User: The target is small ribosomal subunit protein bS16m from Schizosaccharomyces pombe.

Target sequence: MVVKIRLARHGVRNRPFYHIVVANAWKAPQAKPIETIGTFDPIPKKIDSQDSIPRIKDIQLNVERFKYWISVGAQPSDTVRSLAEKFQLLPKKPVS

Starting minibinder: DDERILVRFQLSAGASEETVRELARIQRRILESGDPRLFIILDVDTAKLRNKALAAEIEELNRRFEERLRQ

Structure prediction before any mutation:
Amino acid sequence: MVVKIRLARHGVRNRPFYHIVVANAWKAPQAKPIETIGTFDPIPKKIDSQDSIPRIKDIQLNVERFKYWISVGAQPSDTVRSLAEKFQLLPKKPVS
Amino acid sequence: DDERILVRFQLSAGASEETVRELARIQRRILESGDPRLFIILDVDTAKLRNKALAAEIEELNRRFEERLRQ
Repeated sequence: MVVKIRLARHGVRNRPFYHIVVANAWKAPQAKPIETIGTFDPIPKKIDSQDSIPRIKDIQLNVERFKYWISVGAQPSDTVRSLAEKFQLLPKKPVS
Repeated sequence: DDERILVRFQLSAGASEETVRELARIQRRILESGDPRLFIILDVDTAKLRNKALAAEIEELNRRFEERLRQ
């Protein structure tokens, strides 16, 4: 397995923020990726705006780049796969 | 886990309208599923879509999710 789609941590201690990246599996998690195709902010927004009510994790994803890399055999990490399945970008495939 | 997740689907400038239509179908299915935790916004310039019915559907679906975000 050569290419993975995974989260790469950016941000500071106690405030994680992630890029969704395509990277060679043998490279360190923080090494320069082949491509960055999105972002994932796992901290629910509790913004001090008048509308701080929404507590929501915010993900941006370039769907065409995601689908392209999947089509050429890139393997999503468990976290990326779970998100993709929730949003119907990947089908669930138990055993085939 | 009770946390809400918003995904903003972005497309490259050369994206086919068939791809846009597929994403709109996903958006509609998730809206219709009634899952209160999942939100999808399509980040596309609907004025540039040739299929005007598709553009209107995306604008309506985005609006419905935006309204839900504000409850």

All structures and binding verdicts here come from computation rather than experiment.

Would tryptophan in place of binder Leu6, with valine in place of Phe9, improve our starting design?

Reply: No, a setback is predicted. On the binder's first strand, Trp6 keeps leucine's contacts with target Ile56, Lys57 and Ile59. Val9 still meets target Val63 but falls short of Leu89, and packing elsewhere against Glu64 and Gln88 disappears. Either swap could be responsible. The start remains the working design.

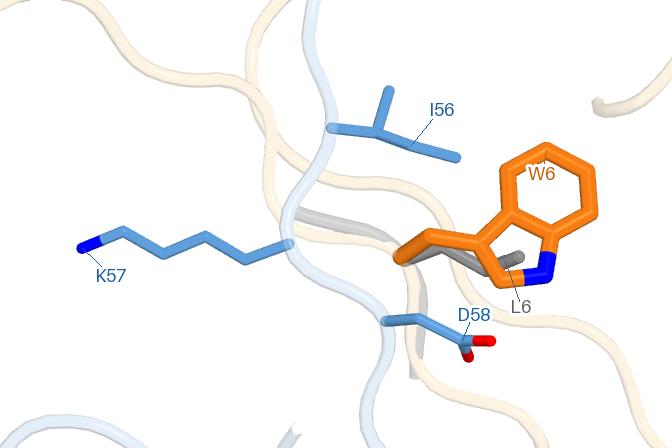
Tryptophan in place of Leu6 near target Ile56, Lys57 and Asp58, with the old side chain gray, the new orange and target residues blue. Here and below, any dashes link polar atoms that lie close in one sampled model; some don't hold up in repeat predictions, and the text doesn't count them.

User: Is weaker binding predicted with tyrosine in place of Phe39?

Reply: No, comparable binding is predicted. Either ring on the binder's second strand rests against target Ile56, and the added hydroxyl finds no target partner. Phe39 stays.

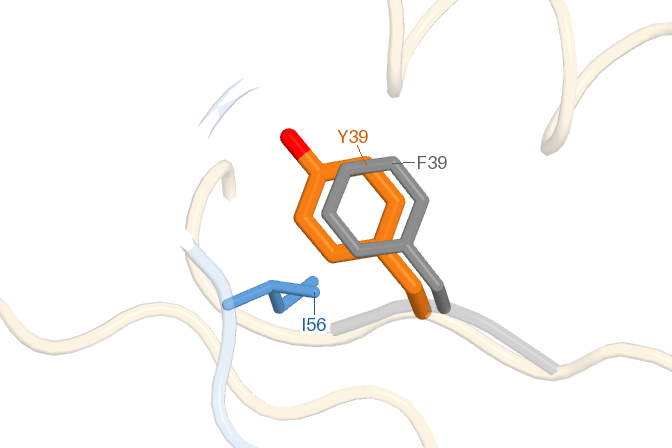
Tyrosine in place of Phe39, beside target Ile56.

User: Is the mutant with aspartate in place of Ser12 and tyrosine in place of Phe39 a weaker or stronger partner?

Reply: Apparently neither, in the model. Loop residue 12 trades its hydrogen bonds to target Glu64 for bonding to Asn62, while binder Ser16 picks up Glu64, perhaps compensating. Tyr39 again meets target Ile56. Neither swap is kept.

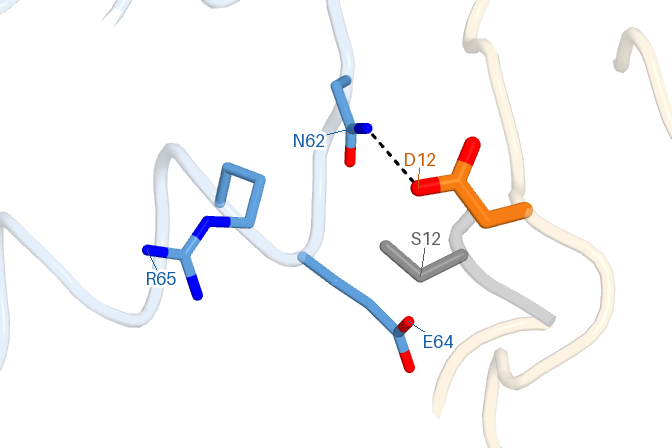
Aspartate in place of Ser12, with target Asn62, Glu64 and Arg65.

User: Would threonine in place of Gln10 help or hurt?

Reply: Neither, really, by prediction. This first-strand position retains its backbone pairing with target Leu61 and Val63. Threonine adds contact with Gln60 and hydrogen bonds to the target backbone, but binder Ala15 loses its packing against target Glu64. Gln10 stays.

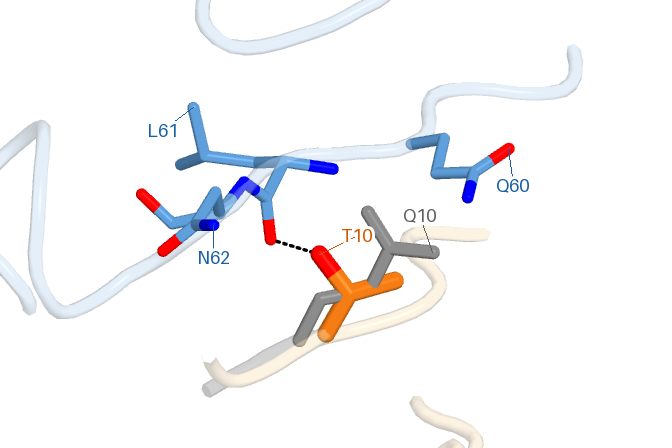
Threonine in place of Gln10, with target Gln60, Leu61 and Asn62.

User: Would isoleucine in place of Val7 improve the working design?

Reply: Yes, an improvement is predicted. This first-strand side chain still touches target Ile59 and Phe87 and now reaches Leu61. Isoleucine retains valine's strand-friendly branching, and its extra carbon probably fills the hydrophobic space better. Ile7 joins the working design.

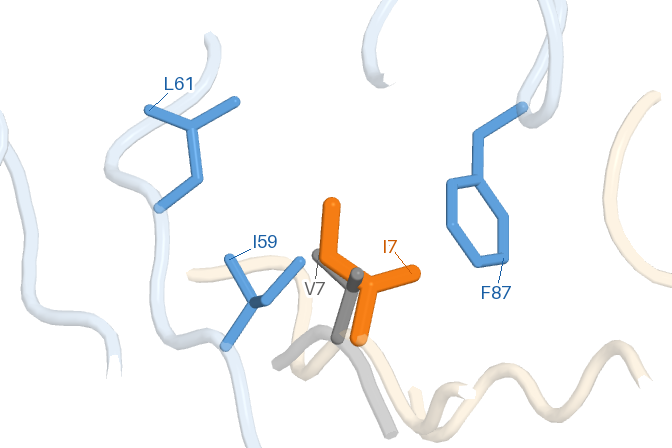
Isoleucine in place of Val7, among target Ile59, Leu61 and Phe87.

User: Would weaker binding be expected with isoleucine in place of Leu69?

Reply: No, better binding is expected. This second-helix residue shifts from target Ile53 to Ile47. Binder Arg4 also gains hydrogen bonds to the backbone of target Pro54 and Arg55, suggesting that the new shape seats this target loop better. Ile69 is carried forward.

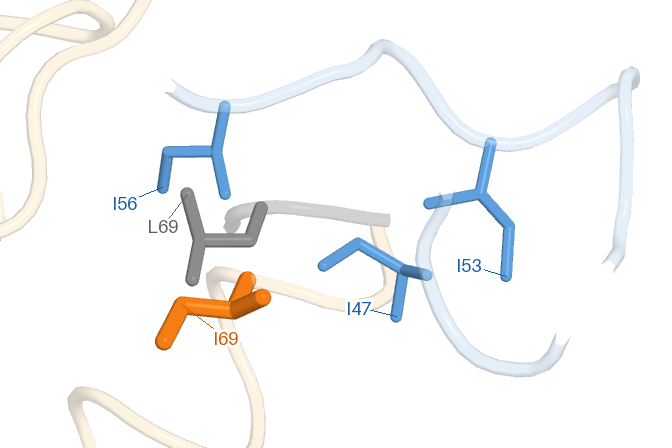
Isoleucine in place of Leu69, with target Ile47, Ile53 and Ile56.

User: Does alanine in place of Arg70 make a weaker or stronger partner?

Reply: Weaker, the model suggests. Arg70, on the second helix, forms a salt bridge with target Asp48, whereas alanine makes no lasting contact. Binder Arg4 also loses its new hydrogen bonds, so the charge pair may help steady the target loop. Arg70 stays.

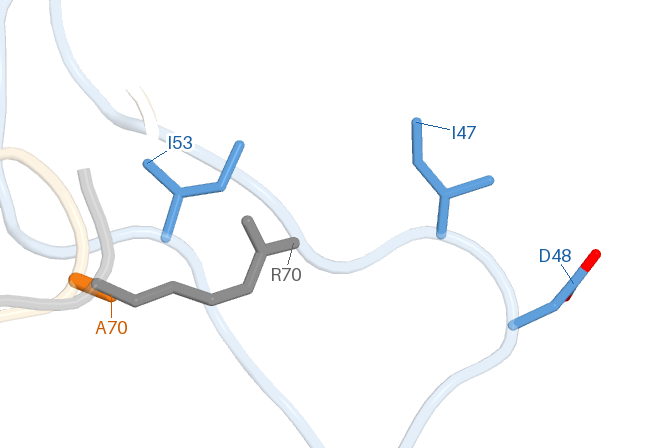
Alanine in place of Arg70, with target Ile47, Asp48 and Ile53.

User: Would leucine in place of Arg4 help or hurt?

Reply: It is predicted to hurt badly. At this loop position, leucine touches target Arg55 and Ile56, but its side chain cannot donate arginine's hydrogen bonds to the Pro54 and Arg55 backbone. Binder Leu6 and Phe39 also lose target Ile56, and binder Arg70 loses its salt bridge. Arg4 stays.

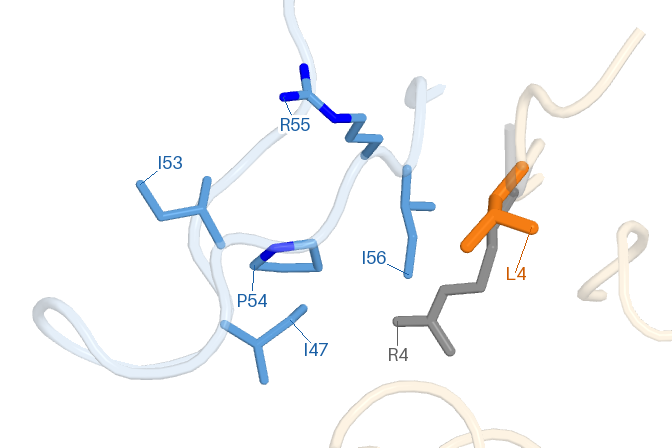
Leucine in place of Arg4, with target Pro54, Arg55 and Ile56.

User: Would aspartate in place of Glu3, with leucine in place of Ile69, improve the working design?

Reply: No, a setback is expected. Loop residue Asp3 preserves the salt bridge to target Lys57. Leu69 leaves target Ile47 and only grazes Ile53 and Ile56, while binder Arg4 loses its hold on target Pro54. Given the earlier single swap at 69, that reversal is the likelier cause. Neither swap is kept.

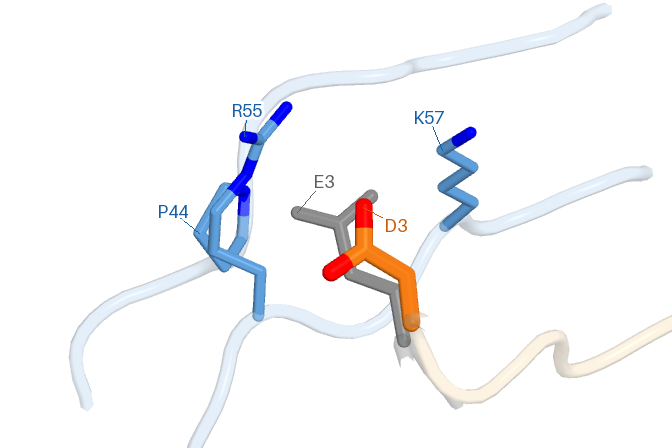
Aspartate in place of Glu3, with target Pro44, Arg55 and Lys57.

User: Is weaker binding predicted with aspartate in place of Glu3 and methionine in place of Leu23?

Reply: No, better binding is predicted. Asp3 still pairs with target Lys57. On the first helix, Met23 keeps target Val63 and also reaches Leu89, while binder Gln10, Leu11 and Ala15 gain packing. Methionine's longer, flexible chain plausibly suits this hydrophobic patch, though neither swap is tested alone. Both enter the working design.

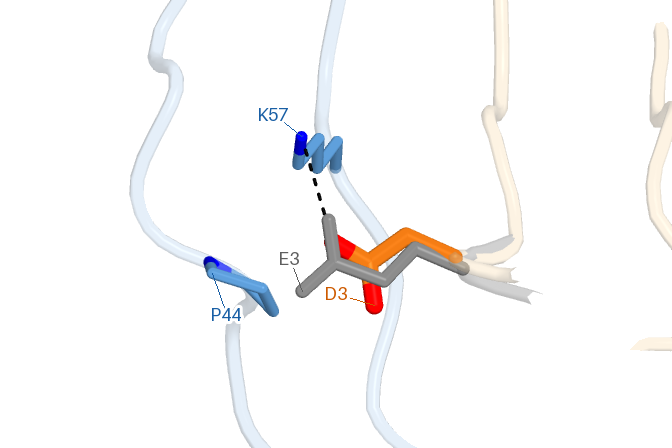
Aspartate in place of Glu3, with target Pro44 and Lys57.

User: Is the mutant with alanine in place of Arg4 a weaker or stronger partner?

Reply: Weaker, it appears from the prediction. Alanine keeps contact with target Ile56 and backbone pairing with Lys57 but, like leucine, forfeits the hydrogen bonds to Pro54 and Arg55. Both results point to arginine's long reach and polar tip, and it stays.

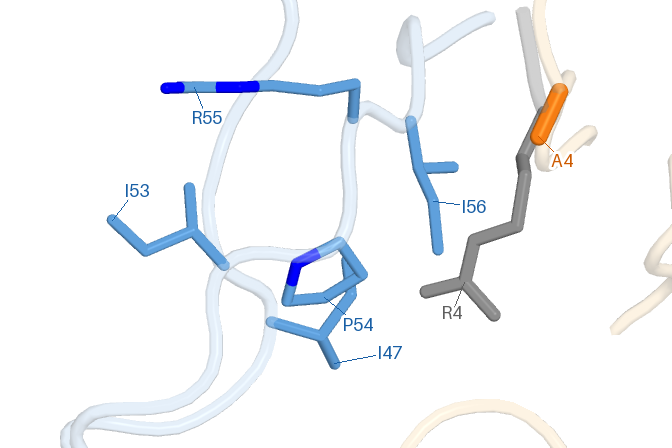
Alanine in place of Arg4, with target Pro54, Arg55 and Ile56.

User: Would isoleucine in place of Gln10 help or hurt?

Reply: Neither, really, as modelled. The hydrogen bond to target Gln60 goes, but backbone pairing with Leu61 and Val63 persists and seems to matter more than the side chain. Gln10 remains.

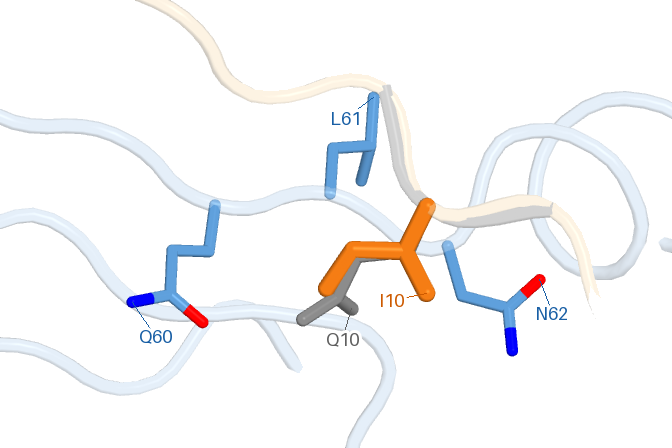
Isoleucine in place of Gln10, with target Gln60, Leu61 and Asn62.

User: Would leucine in place of Gln10, with isoleucine in place of Leu38, improve the working design?

Reply: No, a lateral change is predicted. Leu10 keeps the backbone pairing and lies against target Gln60 without hydrogen bonding to it. On the second strand, Ile38 retains target Phe87 but loses Lys86. Neither swap is adopted.

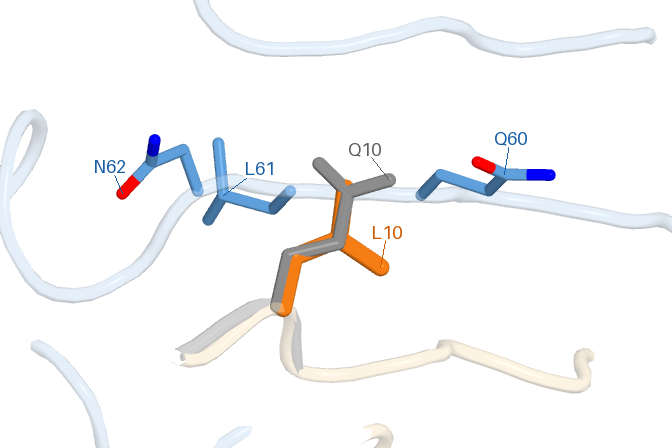
Leucine in place of Gln10, with target Gln60, Leu61 and Asn62.

User: Would weaker binding be expected with tryptophan in place of Phe9 and serine in place of Ala15?

Reply: Yes, weaker binding is predicted. Trp9 holds target Leu89 but loses Val63. Loop residue Ser15 adds a hydrogen bond to target Glu64, yet binder Leu11 and Ser12 give up contacts there. The larger ring may fit poorly, but the two effects cannot be separated. Both swaps are dropped.

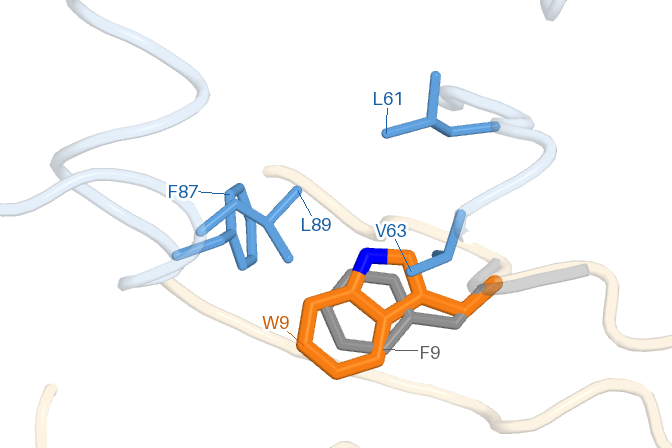
Tryptophan in place of Phe9, among target Leu61, Val63, Phe87 and Leu89.

User: Does histidine in place of Leu6 make a weaker or stronger partner?

Reply: Far weaker, by prediction. Histidine keeps leucine's contacts and adds a hydrogen bond to target Asp58. However, binder Ile7 and Gln10 stop packing against target Leu61, and binder Arg4 loses its bond to target Arg55. A polar ring may unsettle the strand, though the contacts hardly explain so large a drop. Leu6 stays.

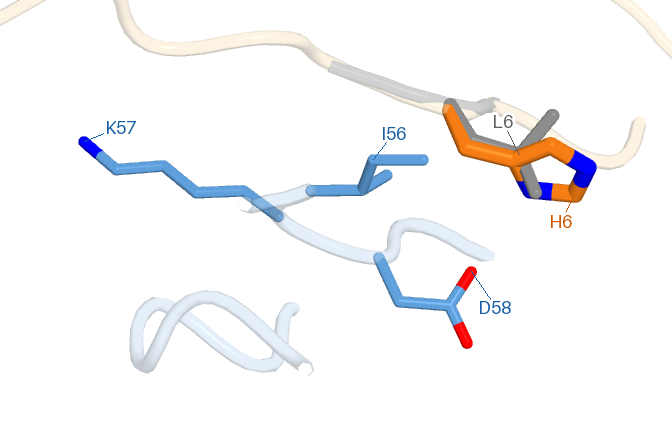
Histidine in place of Leu6, with target Ile56, Lys57 and Asp58.

User: Would threonine in place of Arg29 help or hurt?

Reply: Neither, really, in the prediction. Arg29, on the first helix, hydrogen bonds to target Gln88, which threonine merely brushes. That bond seems dispensable, perhaps because water can replace it. The working design is unchanged.

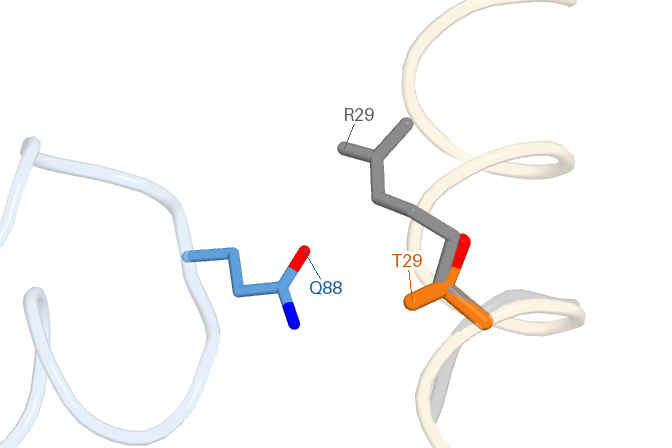
Threonine in place of Arg29, beside target Gln88.

User: Which design ranks highest overall?

Reply: The one carrying Asp3, Ile7, Met23 and Ile69, which is predicted to bind far better than the start: DDDRILIRFQLSAGASEETVREMARIQRRILESGDPRLFIILDVDTAKLRNKALAAEIEELNRRFEERIRQ

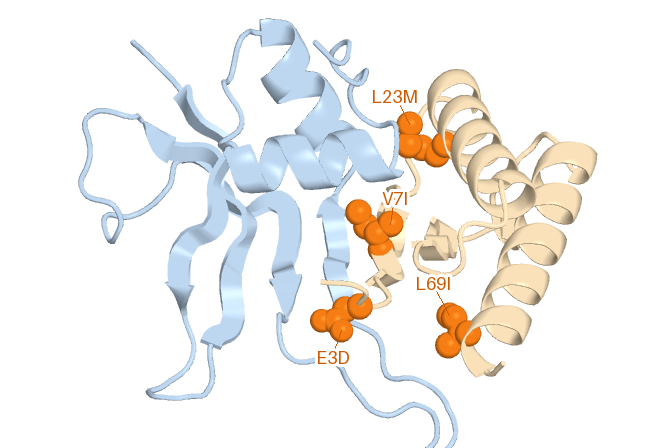
The final complex, with the target pale blue, the binder pale orange and side chains that differ from the start as orange spheres.

User: What does this target want from a binder?

Reply: The predictions favor a binder strand paired backbone to backbone along target Lys57 to Val63, with well-fitted hydrophobic side chains around it. Leu6 covers target Ile56, Ile7 meets target Ile59, Leu61 and Phe87, and Phe9 and Met23 span target Val63 and Leu89. At the target loop, they favor Arg4 donating hydrogen bonds to the backbone, Ile69 against target Ile47, and Arg70 opposite target Asp48.

Binder positions 10, 29 and 39 tolerate the alternatives tried, and either acid at 3 reaches target Lys57. The predictions disfavor nonpolar replacements for Arg4 or Arg70, leucine at 69 and histidine at 6. Resizing Phe9 or putting tryptophan at 6 also looks risky, although that evidence comes only from paired swaps.